How does a nanobody hold on to a surface made largely of β-strands, where greasy side chains need covering and exposed backbone groups need hydrogen-bond partners? That is the problem at this site on a putative nickel-responsive regulator from unclassified Candidatus Aminicenantes.

Target sequence: METVTRFSISVNSELLKKYDFLLKKIGYSNRSEAIRDLIRERLAQEEWQDSQKKVVAVLSLVYNHQTRELTEVLNRIQHRHVEAVIASMHIHLDEHNCLEVIILKGSASQVEKIAHELITTRNVKHGQLIKTTTGTDIP

Starting nanobody: QVQLQESGGGLVQAGGSLRLSCAASGSSIIILLAGWYRQAPGKQREFVAISALEVLFYAGSVKGRFTISRDNAKNTVYLQMNSLEPEDTAVYYCNVNQRMKQYWGQGTQVTVSA

Structure prediction before any mutation:
């Protein structure tokens, strides 16, 4: 069971009113949930500012699984980076489309380079790199 | 070697809820990438939900009704299924990827009656 620390802050009333309205609009159930997300986002941002800091990311790619050449190219790229590609899952979305979900770990520069190489492979329809922390500190 | 055991399936009326569990056991297991798939009679197995660390993916037909989650301390993956419809009737399978190897559970039957 993870420990919890409670603290309080003083916030300008008008500023807080605007924030509460925003949280309701975007679907947060309470301030604590929203603030925890803000803290996580800020910490992840700091990790990724140092291109040599070890990071974890999730890469999603959408492509046509009937294109044999593309599958071979994507597999070859991943094999060249076997130390950084720590998990992958291949999902058939429909008759023509696959979603590939890849977990990458390494330096920020290495992860971004690998993601860029995969995303910019010809005939990849869509790609997104979702930057995270190491994952061990996120409750 | 990883073994997966699904539980929580059963018969439920339309509009009801079920929570599926997938407990992973074996030496040195760390669940990084896990998902739920389902197969209805006479149909191909289809993707339902995937959790890659904190990043979640859902099939369009279940988005907003189903929630995938996990408890890493228990090596367990969950699928909370709300607002169930008869077309959700299927055998639900858990899948876990560890070190580029996939493991599948035996499946749990979910039946949604009108």
């Amino acid at each position: 069971m993870e420990t919890v620390t409670r603290f309080s802050i003083s916030v300008n009333s008008e500023l807080l009113k605007k924030y509460d309205f925003l949280l309701k609009k975007i679907g947060y159930s309470n301030r604590s949930e929203a603030i925890r997300d803000l803290i996580r986002e800020r910490l992840a941002q700091e990790e990724w500012q140092d291109s040599q800091k070890k990071v974890v990311a999730v890469l999603s790619l959408v492509y046509n699984h009937q294109t044999r050449e593309l599958t071979e190219v994507l597999n070859r790229i991943q094999h060249r980076h076997v130390e950084a590609v720590i998990a992958s899952m291949h999902i058939h979305l429909d008759e023509h489309n696959c979603l590939e979900v890849i977990i990458l770990k390494g330096s920020a520069s290495q992860v971004e380079k690998i993601a860029h190489e995969l995303i910019t492979t010809r005939n990849v329809k869509h790609g997104q790199l979702i930057k995270t922390t190491t994952g061990t500190d996120i409750p | 070697q990883v073994q997966l055991q699904e539980s929580g399936g059963g018969l439920v009326q339309a509009g009801g809820s079920l929570r599926l569990s997938c407990a992973a056991s074996g030496s040195s297991i760390i669940i990084l990438l896990a998902g739920w798939y389902r197969q209805a009679p006479g149909k191909q197995r289809e993707f339902v939900a995937i959790s890659a660390l904190e990043v979640l993916f859902y099939a369009g037909s279940v988005k907003g009704r189903f929630t995938i989650s996990r408890d890493n301390a228990k090596n367990t993956v969950y699928l909370q299924m709300n607002s169930l419809e008869p077309e959700d009737t299927a055998v639900y399978y858990c899948n876990v990827n560890q070190r580029m190897k996939q493991y599948w559970g035996q499946g749990t039957q979910v039946t949604v009656s009108a």

All structures and binding changes here are computed, not measured. Numbering runs sequentially along each chain and follows no antibody scheme. Each mutant is built on the running best, initially the starting nanobody.

One would expect the I50V/V55P mutant to bind more weakly than the start. Both CDR2 positions keep their target partners, M89 and I91 for position 50, V58 and I130 for position 55, so the contacts don't explain the loss. Valine may fill the space less well, or proline may strain the loop.

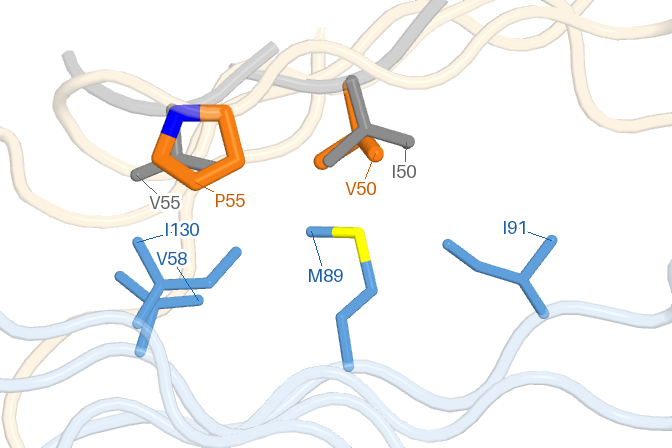
I50V and V55P beside target V58, M89, I91 and I130, with old side chains gray, new ones orange and target residues blue. Throughout, dashed lines are the polar contacts of just the one model drawn; the text goes by what most predictions agree on, which may be fewer bonds.

Once F57M and M100T are in the sequence, predicted affinity is far lower. In CDR2, F57 covers target S60, L99 and V101, while methionine keeps only V101. In CDR3, M100 rests against target V85, A87 and S88, while threonine finds no lasting partner. Either loss of packing could be responsible.

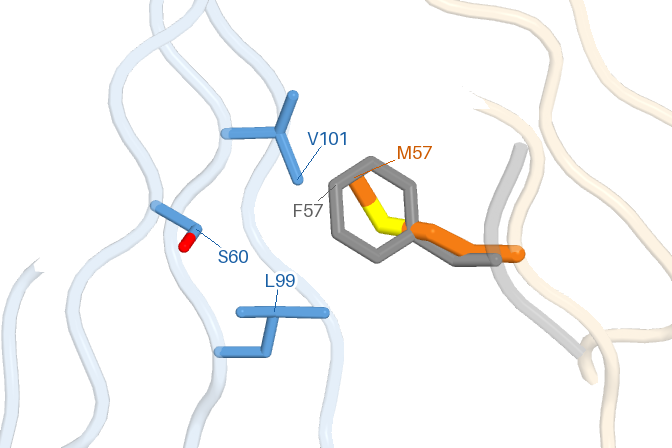
F57M with target S60, L99 and V101.

N97S with Q98R produces tighter modelled binding, and this mutant becomes the running best. Serine preserves asparagine's hydrogen bond to the target S88 backbone, and arginine grazes target I86 where glutamine had no steady contact. Nearby, binder R99 gains a backbone-to-backbone hydrogen bond with target I86, and binder M100 trades target A87 for the helix residues Q78 and H79. Together the mutations seem to reseat CDR3 along the target strand.

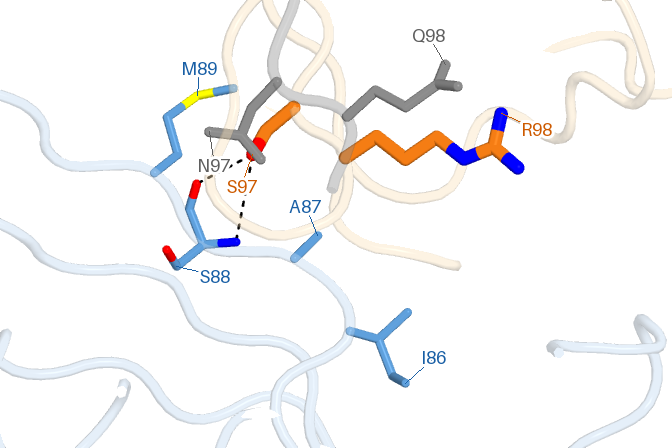
N97S and Q98R with target I86, A87, S88 and M89.

Applying V55P and S97Y yields a much looser binder in the prediction. V55 had lain against target V58 and I130, and S97 had bonded to the target S88 backbone, but the mutant cannot be placed reliably. Tyrosine may be too bulky so near the strand, although the proline is also suspect.

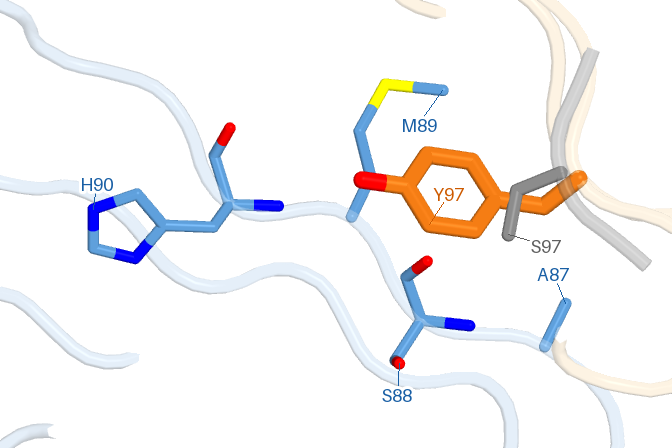
S97Y, overlaid on the earlier design's pose, with target A87, S88, M89 and H90.

The L33R/L53F mutant is expected to bind far more weakly, and its position on the target is uncertain. L33, in CDR1, normally sits on target A87, S88 and M89, and L53, in CDR2, on target I103 and I138. Burying a charge at 33 is plausibly costly, and a ring at 53 might crowd its neighbors.

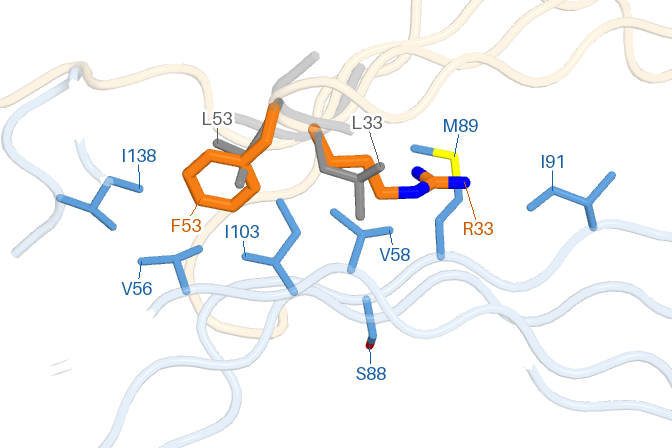
L33R and L53F, overlaid on the earlier design's pose, near target S88, M89, I103 and I138.

With L32S and L53I in place, computed affinity is lower. Binder position 32, in CDR1, gives up target I138 and only brushes I103. Isoleucine at 53 keeps target I103 but swaps I138 for V56. Contacts shift in both directions elsewhere, so losing leucine's nonpolar surface at 32 is just one possible cause.

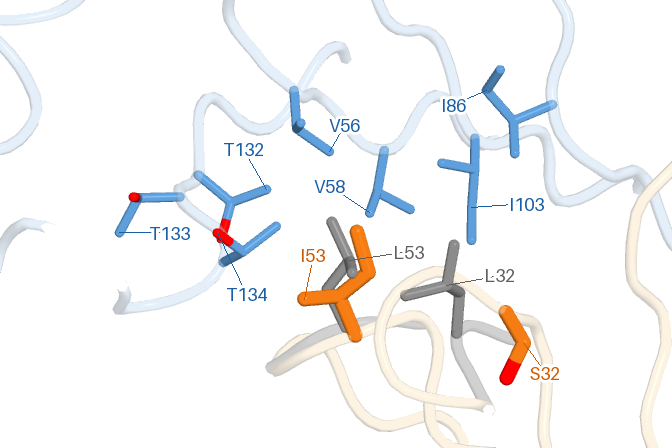
L32S and L53I near target V56, V58, I86 and I103.

L33N plus A52I produces much looser predicted binding, with no dependable arrangement of the complex. Binder A52 had nestled against target V58 and I103, where isoleucine may not fit. Asparagine, meanwhile, would put a polar amide where leucine covered target A87, S88 and M89.

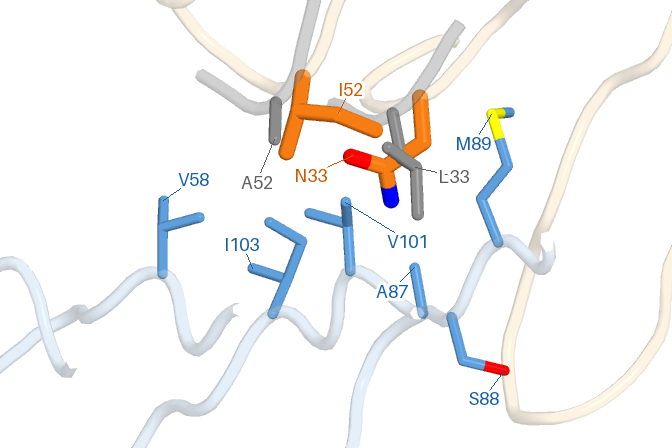
L33N and A52I near target V58, A87, M89 and I103.

G35V and A52S together yield a far weaker binder in the model, again without a trustworthy placement. G35, in CDR1, had just reached target M89, and A52 had met target V58 and I103. Added bulk at 35, or a hydroxyl among those hydrocarbons at 52, could spoil the fit.

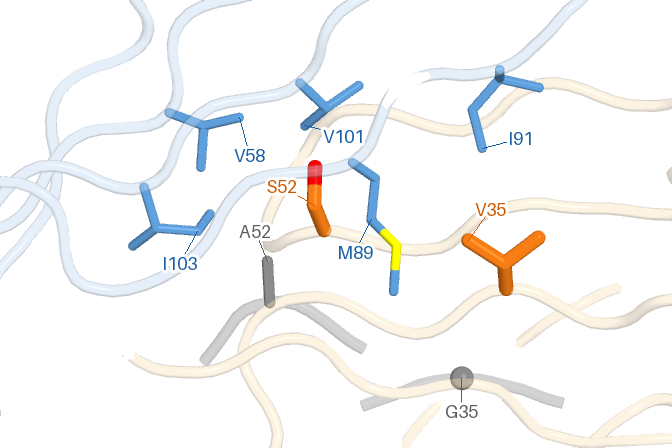
G35V and A52S with target V58, M89, I91, V101 and I103.

One would expect L33V alone to weaken binding greatly. Leucine's packing on target A87, S88 and M89 gives way to an interface that cannot be modelled with confidence. Valine is still hydrophobic, so the likely trouble is shape: it is shorter and branches closer to the backbone.

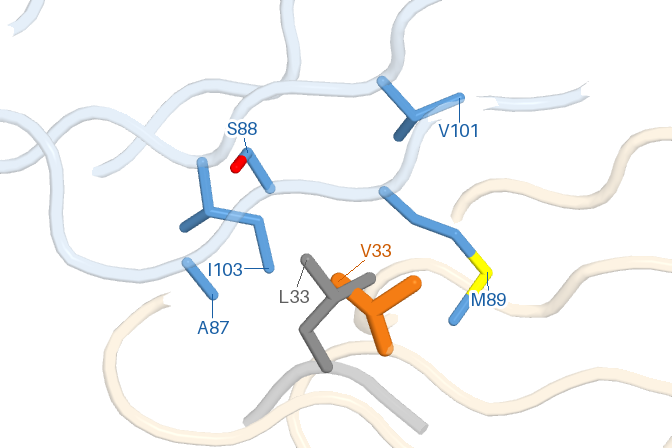
L33V with target A87, S88, M89, V101 and I103.

Once L33T and I50E are introduced, predicted affinity falls sharply, and no convincing complex emerges. Both original side chains lean on target M89, with I50 also against target I91. Threonine shares valine's short, branched shape, and glutamate would bring a charge to a greasy patch, so both are plausible liabilities.

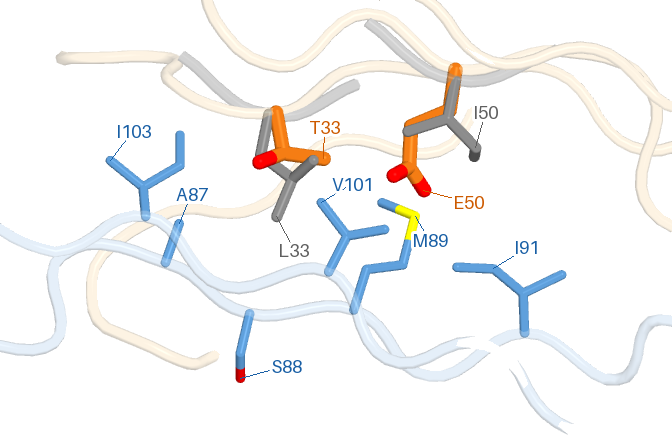
L33T and I50E, overlaid on the earlier design's pose, near target A87, S88, M89 and I91.

E54V in CDR2 produces looser computed binding. Glutamate lightly touches target R40, whereas valine skims target T132, and binder L53 picks up target V58. Losing an attraction to the arginine could explain the result, though such faint contacts are thin evidence.

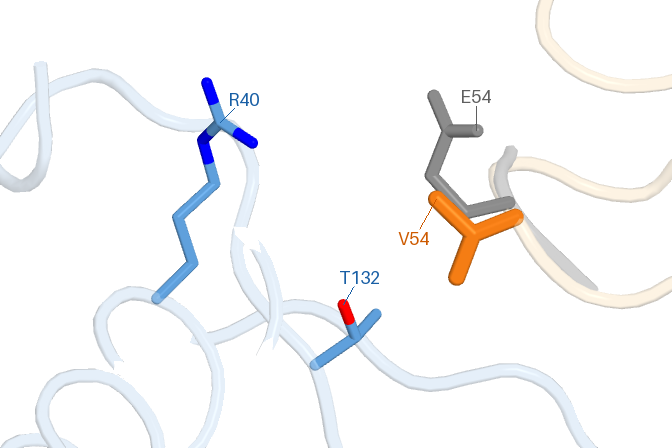
E54V with target R40 and T132.

I50M and A52G yield a binder predicted to be much looser, with its docking left unresolved. Methionine is more flexible than the isoleucine that lay on target M89 and I91. Glycine removes the methyl that met target V58 and I103 and frees the backbone, so CDR2 may lose both fit and rigidity.

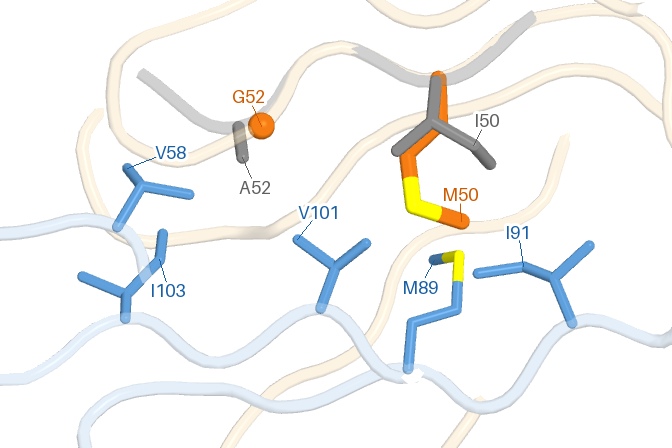
I50M and A52G, overlaid on the earlier design's pose, near target V58, M89, I91 and I103.

One would expect the N95V mutant to bind more tightly than the running best, and it is carried forward. At this CDR3 position, asparagine hardly reaches target M89, while valine packs against it. A nonpolar neighbor probably suits methionine better than an amide does. Binder R99 also gains a backbone-to-backbone hydrogen bond with target S88, although binder M100 lets go of target V85.

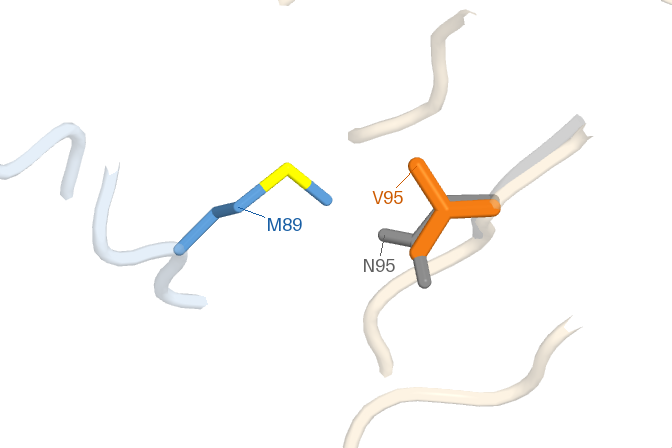
N95V with target M89.

With L33V and F57L in the sequence, modelled affinity is far lower. Valine contacts target M89 and I103 but misses A87 and S88. Leucine at 57 loses target S60 and merely grazes L99 and V101, which the ring had covered. L33V was already damaging alone, so the share due to F57L is unclear.

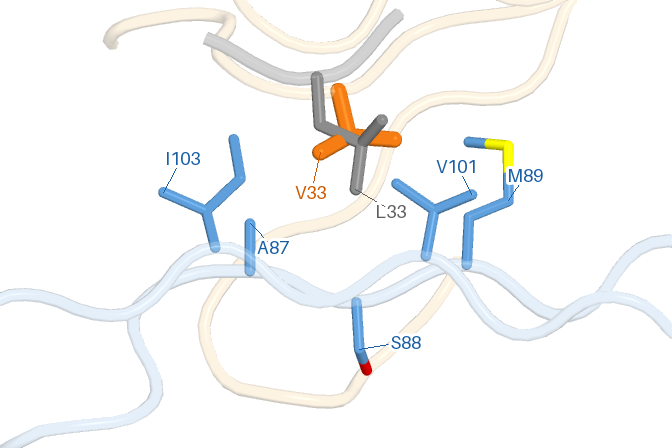
L33V amid target A87, S88, M89, V101 and I103.

L33M with M100F produces tighter predicted binding, and both mutations are kept. Methionine at 33 retains target A87, S88 and M89 and extends to V101, I102 and I103, presumably because a longer, unbranched chain can reach across the strands. Phenylalanine at 100 keeps target Q78 and H79 and adds V85 and S88. Binder framework residues Y37 and W104 also close in on target M89. Both mutations add packing, and neither can be credited separately.

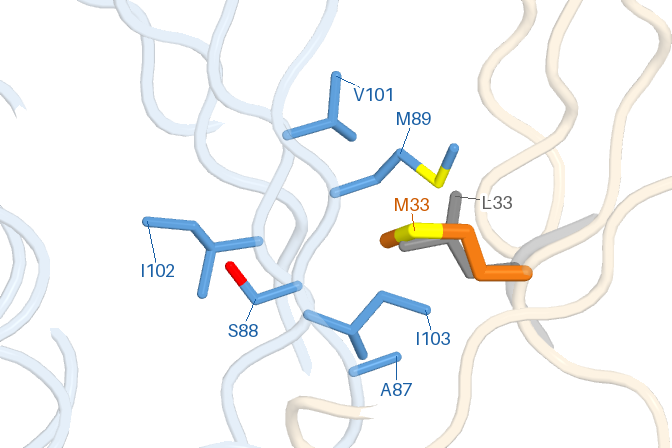
L33M with target A87, S88, M89, V101, I102 and I103.

The best design overall carries L33M, N95V, N97S, Q98R and M100F. It is predicted to bind far better than the start, through a confidently modelled interface.

Final sequence: QVQLQESGGGLVQAGGSLRLSCAASGSSIIILMAGWYRQAPGKQREFVAISALEVLFYAGSVKGRFTISRDNAKNTVYLQMNSLEPEDTAVYYCVVSRRFKQYWGQGTQVTVSA

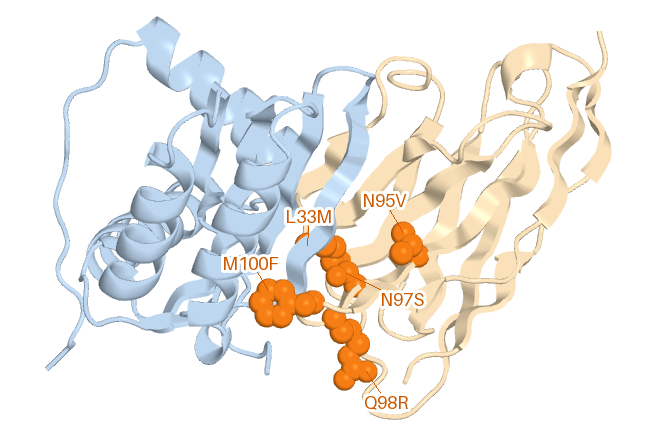
The whole final complex, with the target pale blue, the binder pale orange and side chains that differ from the start as orange spheres.

For this target, the predictions favor a closely fitted nonpolar face, bordered by backbone hydrogen bonds. Target M89 is the hub, surrounded by binder M33, Y37, I50, V95, Q102 and W104. Binder position 33 appears to need a hydrophobic side chain with reach, such as leucine or methionine, and 95 prefers valine to asparagine. CDR2 does best with isoleucine at 50, a small alanine at 52, aliphatic residues at 53 and 55, glutamate at 54 and an aromatic ring at 57. In CDR3, the favored arrangement has a small polar residue at 97 bonding to the target S88 backbone, binder R99 pairing its backbone with target I86 and S88, and a large hydrophobe at 100 against the target helix.

The predictions disfavor short, branched residues at 33, polar or charged groups within the greasy face, proline at 55 and extra bulk at 35, 52 or 97. Most of those warnings come from paired mutations, so they are less certain than the evidence against L33V and E54V, each of which was tried alone.